The target is a phage protein.

Target sequence: MKSLIIVRNAIEQQLNRANLEINKNEQLYTKLRKKEERDILEDIALSNALREKSVNERLKIFAESLLEIIDTQIEIKEYEESEDYKIFQLILEELERDIPIDVQI

Starting binder sequence: DDRDKIDDDEVVELLLAVVMAVFDIVRSGGDNGGDDDAQKKLRRIIKEVAKVAEKVDEDKSSRLFKAFIRAIFRFLKQVLED

Co-folded model of the target and the binder:
């Protein structure tokens, strides 16, 4: 449980960083795109803003998929530690003792 | 015999290290548009992940491990195709 929370926090930090970089680079792209004339350094900055936004959009999707996996696993572990799960497992053990075979199909 | 097997906490730590390395490499490679060094590092990560998969107890942490591995491979496939 503690190690999953540590992993979640690290990935969440990466997601927050990706969102900040997306917003930063979108604002820069919009500003530079509006100019009628750009020098070579501004053209390079425009291209870099597009690339950095795209890279961070990919990283955002990756972080979100990992967080979904982690959050699902945390929910499963919390459920397995719950009183309701323990009672349910006892009920299943009683049912398996009485009816061991019919539920396979 | 469990000399080469790893426990659940070691699996989680290795997966975290792999994920963070993927983030670092993709951010660095983004400056170069997916250069050959970034691709070599990512392919090496794929091989190391496969080695860890051989050590994971299938009954204990296999769901988390499998889900992370699928997410990593899906992401790396997208990055390497660009």

Every structure and binding effect described here is a computational prediction, not a measurement.

Given V26L+F68Y, the binder is predicted to bind far worse than the starting design, which serves as the reference. In the reference, V26 on the binder's first helix rests against target L59, and F68 on its third helix sits among target I11, L66, I69 and I70. The new design has no reliable placement on the target. A hydroxyl may be unwelcome among those aliphatic side chains, or leucine too bulky at position 26, but the two effects cannot be separated.

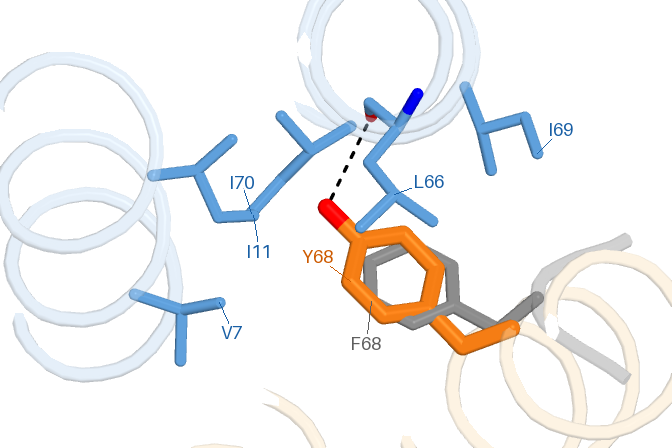
F68Y near target I11, L66, I69 and I70, with the old side chain gray, the new one orange and target residues blue. The close-ups each come from a single predicted structure, whose polar contacts are dashed; only those that persist from model to model count as bonds in the text.

The complex bearing F75Y is expected to be much looser than the reference complex. On the binder's third helix, F75 lies against target R58, L59 and F62, and tyrosine keeps the same neighbors. The contacts therefore do not explain the loss, though partly burying a hydroxyl could be costly.

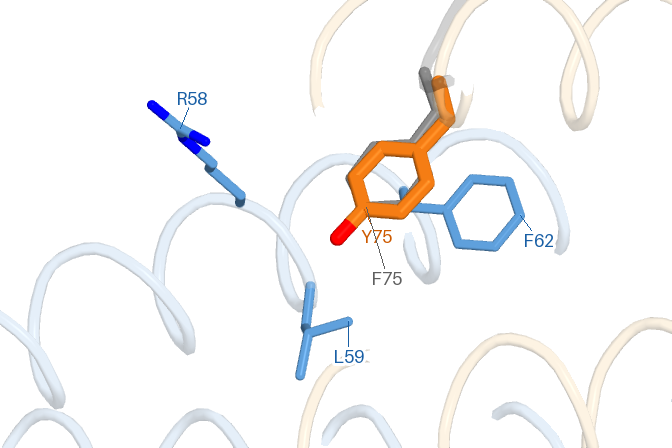
F75Y with target R58, L59 and F62.

Relative to the reference, A71K+F75Y is predicted to disfavor complex formation. Binder A71 only grazes target F62, S65, L66 and I69, whereas lysine lies firmly against them, and Y75 keeps L59 and F62 but loses R58. The penalty is smaller than for F75Y alone, suggesting that lysine's long aliphatic stem makes up some ground. Neither substitution is kept.

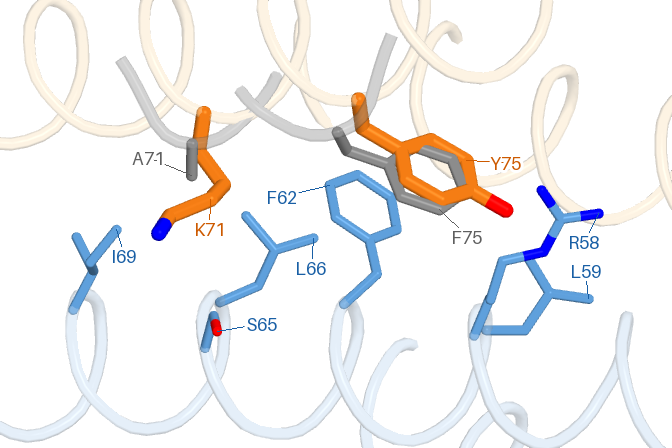
A71K+F75Y with target R58, L59, F62, S65, L66 and I69.

If the binder is given F23Y, its predicted binding is far weaker. F23, on the first helix, nestles among target Q14, L59, F62 and A63, and with tyrosine no dependable complex emerges. Since the only addition is a hydroxyl, this largely nonpolar site probably lacks either room or a hydrogen-bond partner for it.

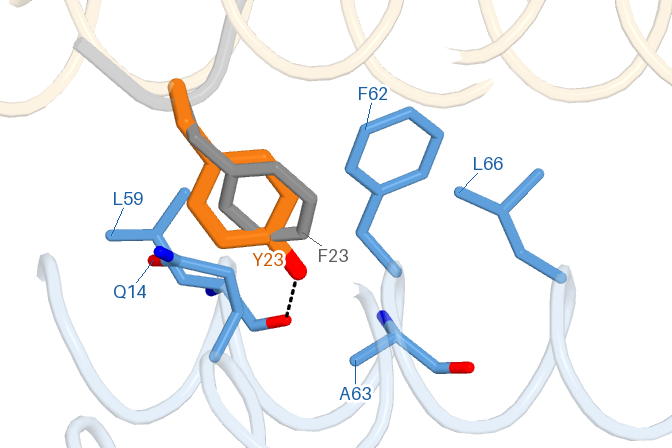
F23Y with target Q14, L59, F62, A63 and L66.

With D31K+F75H, the modelled complex is much looser than the reference, and its arrangement is uncertain. Binder D31 forms a salt bridge and a backbone hydrogen bond with target R51, while lying near the like-charged target E52. Lysine reverses that charge, and histidine puts a smaller, more polar ring where F75 meets target L59 and F62. This design alone cannot show which matters more.

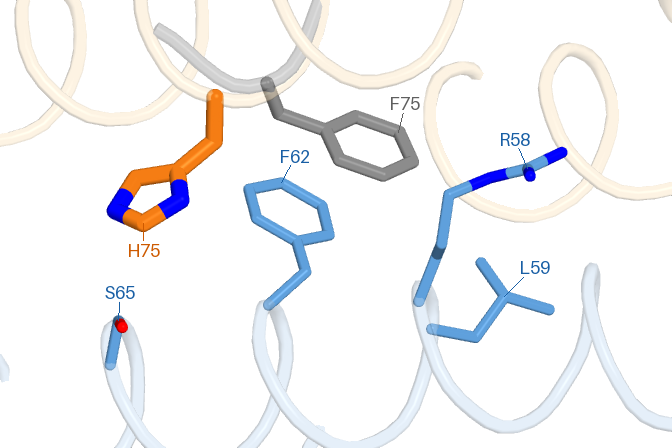
F75H with target R58, L59, F62 and S65.

Compared with the reference, R27L is predicted to strongly disfavor complex formation. R27, on the binder's first helix, hydrogen-bonds to target Q14 and lies along target R17 and L59. Leucine removes a close approach of positive charges but cannot make the hydrogen bond, and the binder no longer settles into a credible position. Arginine's reach and polar tip seem to outweigh any repulsion from R17.

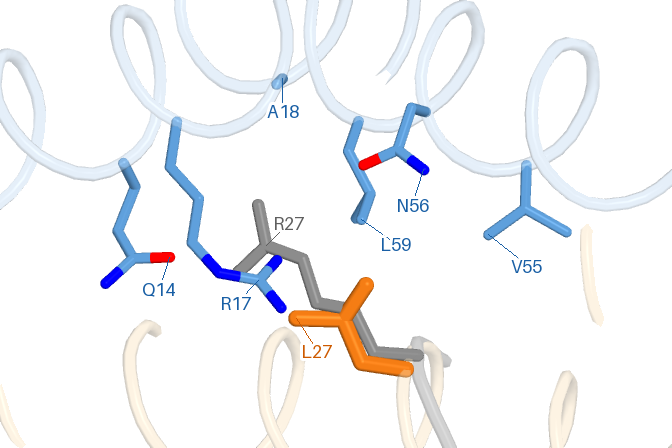
R27L with target Q14, R17, V55 and L59 among the surrounding residues.

Given F23T+A67M, the binder is expected to bind far worse, with no trustworthy bound structure. Threonine removes the ring that fills the space between target Q14, L59, F62 and A63, while methionine adds bulk where binder A67 meets target I69. Either could be responsible, although the earlier F23Y design already marks position 23 as sensitive.

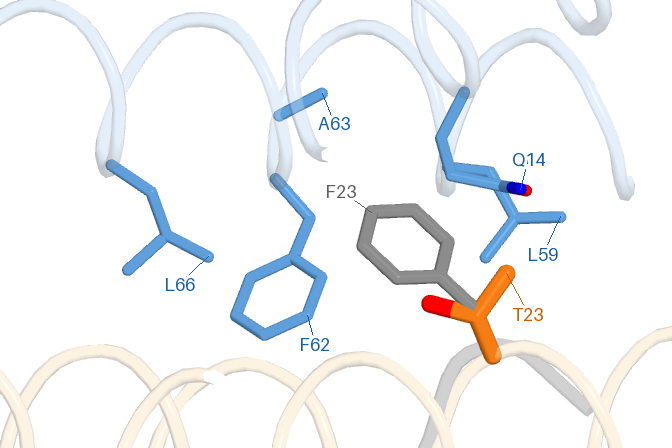
F23T with target Q14, L59, F62, A63 and L66.

The complex bearing L64Y is predicted to be tighter than the reference complex. On the binder's third helix, L64 contacts target Q73, and tyrosine keeps that contact while extending to target L4. The larger ring appears to bridge the two target helices, at an edge of the interface where its hydroxyl may stay exposed to water. This design becomes the reference.

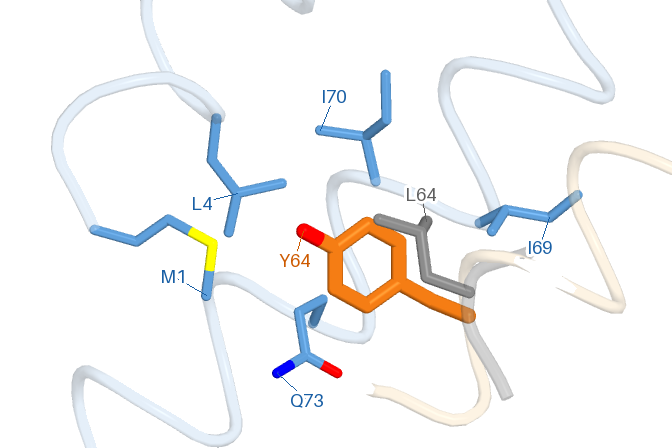
L64Y with target M1, L4, I69, I70 and Q73.

Relative to the new reference, D31K leaves predicted complex formation about the same. In this reference, binder D31 no longer shows its salt bridge and merely brushes target V55; lysine has similarly faint contact with target R51 and E52. Charge here seems to matter little, which points to F75H as the likelier cause of the D31K+F75H loss, although the backgrounds differ. D31 stays.

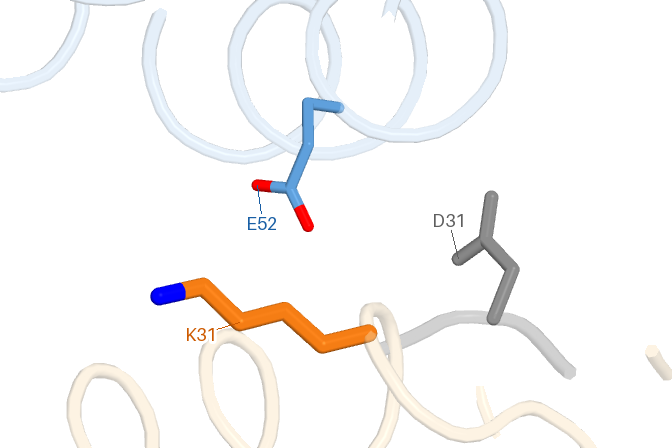
D31K near target E52, with the old binder overlaid on the new pose.

If the binder is given V12L+F65L, it is predicted to bind far better. On the first helix, V12 contacts target S3, while the longer leucine also covers the nonpolar target residues L4 and V7. Elsewhere, binder D9 now meets target S3, and binder V19 meets target F62. Binder position 65 makes no lasting target contact with either side chain. The new contacts make V12L the more obvious explanation, but F65L could help by changing how the binder's helices fit together. Both are carried into the new reference.

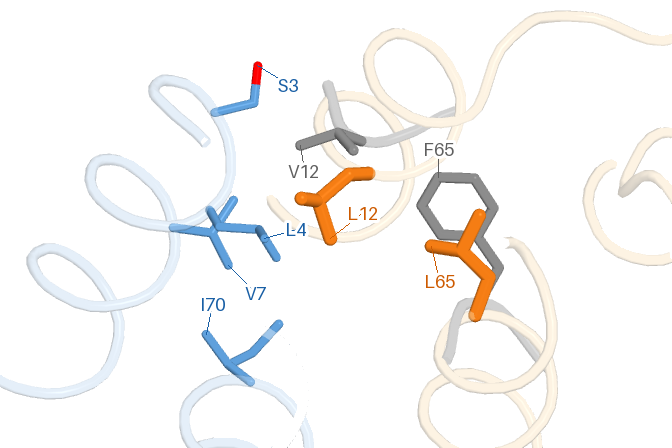
V12L+F65L with target S3, L4, V7 and I70.

With G30H, the modelled complex is about as tight as the reference. Binder G30, toward the end of the first helix, only skims target R51 and V55. Histidine lies against target E52 and V55 and hydrogen-bonds to E52. These additions bring no clear benefit, perhaps because an exposed hydrogen bond mostly replaces one with water, and glycine is retained.

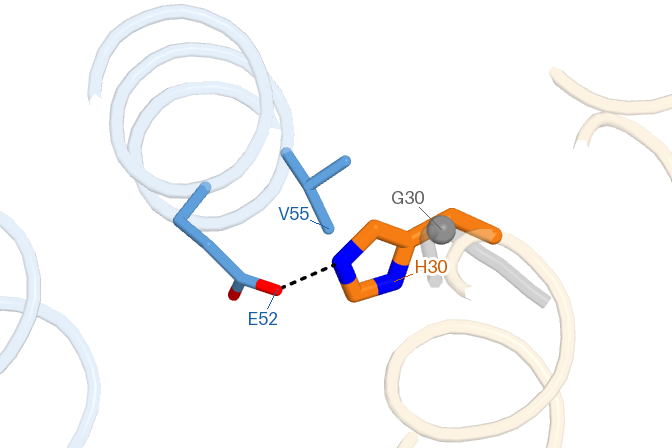
G30H with target E52 and V55.

Against the reference, F68M is predicted to leave complex formation essentially unaffected. Methionine keeps the binder's contacts with target L66, I69 and I70 but loses the one with I11. A flexible nonpolar chain can apparently stand in for the ring, so this site may need hydrophobic bulk more than aromaticity. F68 remains.

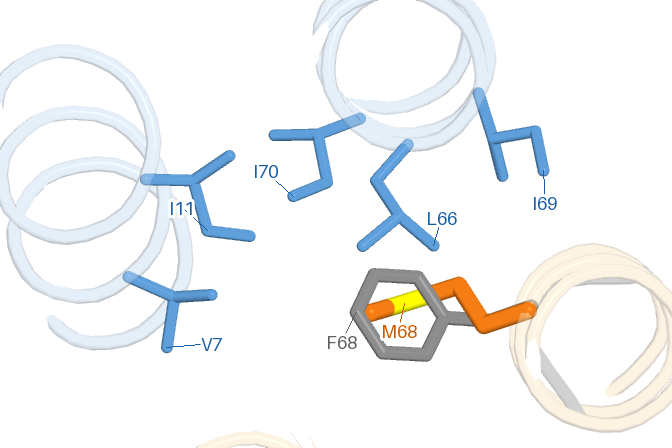
F68M with target V7, I11, L66, I69 and I70.

Given E13I, the binder is expected to bind about as well as the reference. E13, on the first helix, makes only glancing contact with target S3, and isoleucine comes just within reach of target S3, I6 and V7. The position seems too peripheral for a hydrophobic side chain to bury much surface, and the substitution is not kept.

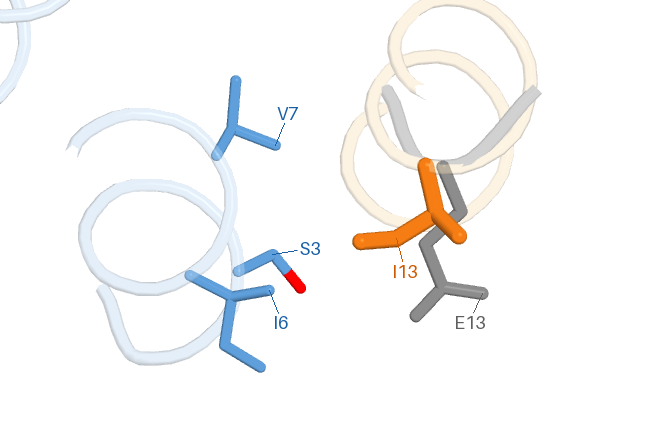
E13I with target S3, I6 and V7.

The complex bearing L12A is predicted to be looser than the reference complex. Where binder L12 covers target S3, L4 and V7, alanine scarcely reaches V7. Binder F68 also loses contact with target I69, and a new hydrogen bond from binder D9 to target S3 does not make up the difference. This supports a real contribution from leucine, which stays, without settling what F65L adds.

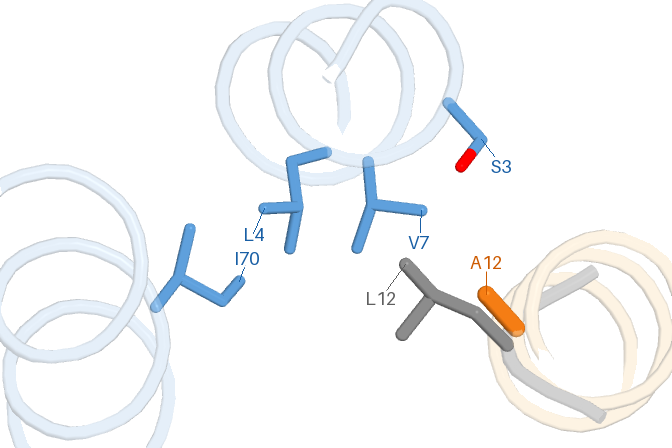
L12A with target S3, L4, V7 and I70.

Relative to the reference, G30H+F68M has little computed effect on complex formation. This time binder H30 only brushes target R51 and E52, without the hydrogen bond. M68 again holds target L66, I69 and I70 but not I11, and binder D9 slips away from target S3. Substitutions that are neutral separately remain neutral together, and neither is adopted.

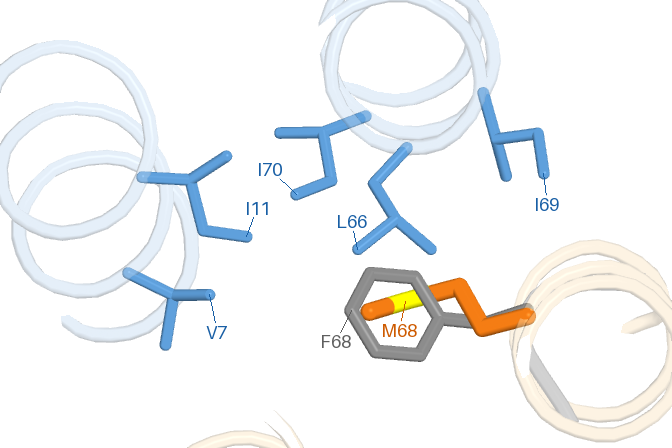
F68M with target V7, I11, L66, I69 and I70.

If the binder is given Y64Q+I72Y, its predicted binding is far worse, and its position on the target is unresolved. Glutamine removes the ring that spans target L4, I69 and Q73 in the reference. Tyrosine puts a larger, hydroxyl-bearing side chain where binder I72 meets target F62. Lost packing at one site and crowding at the other are both plausible, and neither is tested alone.

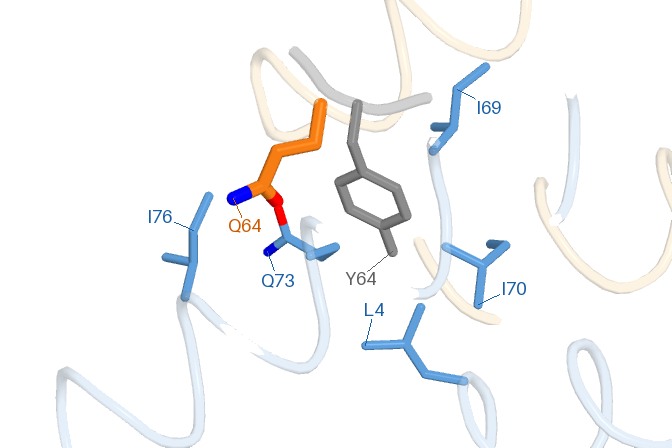
Y64Q with target L4, I69, I70, Q73 and I76, the variant overlaid on the earlier design's pose.

With V11L+G30H, the complex is expected to be no different in strength from the reference. Binder position 11 has no persistent target contact as valine or leucine. H30 lies against target R51, E52 and V55, with a backbone hydrogen bond to R51 and a hydrogen bond to E52, and binder E13 gains one to target S3. Extra polar contacts at the margins again seem to add little, so the reference is unchanged.

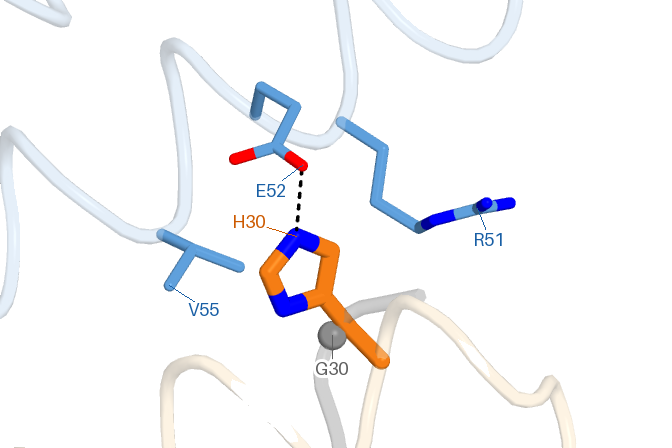
G30H with target R51, E52 and V55.

Compared with the reference, K55E leaves predicted complex formation largely unchanged. This position is on the binder's second helix, and neither side chain has a stable contact with the target. Binder D31 comes to rest against target R51, but reversing a charge away from the interface brings no evident advantage, and lysine stays.

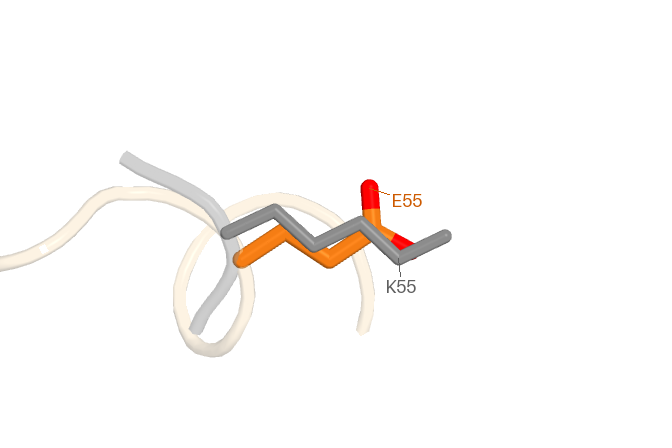
K55E, with no target residue near enough to be drawn.

The best design overall carries V12L+L64Y+F65L. It is predicted to bind far better than the starting design, and its interface is modelled with confidence.

Final binder sequence: DDRDKIDDDEVLELLLAVVMAVFDIVRSGGDNGGDDDAQKKLRRIIKEVAKVAEKVDEDKSSRYLKAFIRAIFRFLKQVLED

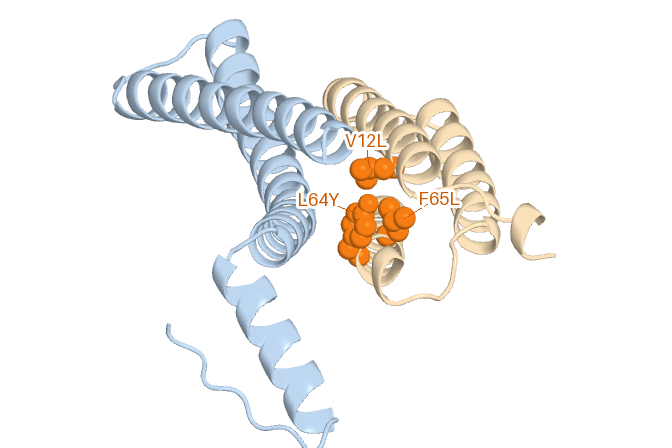
The whole final complex, with the target pale blue, the binder pale orange and the side chains that differ from the start as orange spheres.

The predictions favor a binder whose first and third helices cover the target's nonpolar face, from L4 and V7 across I69, L66 and F62 to L59. Around target L59 and F62 they favor phenylalanine at binder positions 23 and 75, supported by V19, V26 and I72. Binder position 68 suits a large nonpolar side chain, phenylalanine or methionine, against target L66, I69 and I70. Near target L4, the preferred residues are tyrosine at binder position 64 and leucine at 12, the latter introduced together with L65. Binder L16, M20 and A67 complete the packing, though they are not varied individually.

Among polar contacts, the predictions favor keeping binder R27, which hydrogen-bonds to target Q14. The salt bridge from binder D82 to target R58 is present in both the starting and final designs, but its value is untested. The changes to avoid are tyrosine at binder position 23 or 75, leucine at 27 and alanine at 12. Designs combining V26L+F68Y, D31K+F75H, F23T+A67M or Y64Q+I72Y also fare poorly, without clear blame on a single substitution. The substitutions tried at binder positions 11, 13, 30, 31 and 55 offer little predicted gain, whereas the improvements come with fuller coverage of the target's hydrophobic surface around L4 and V7.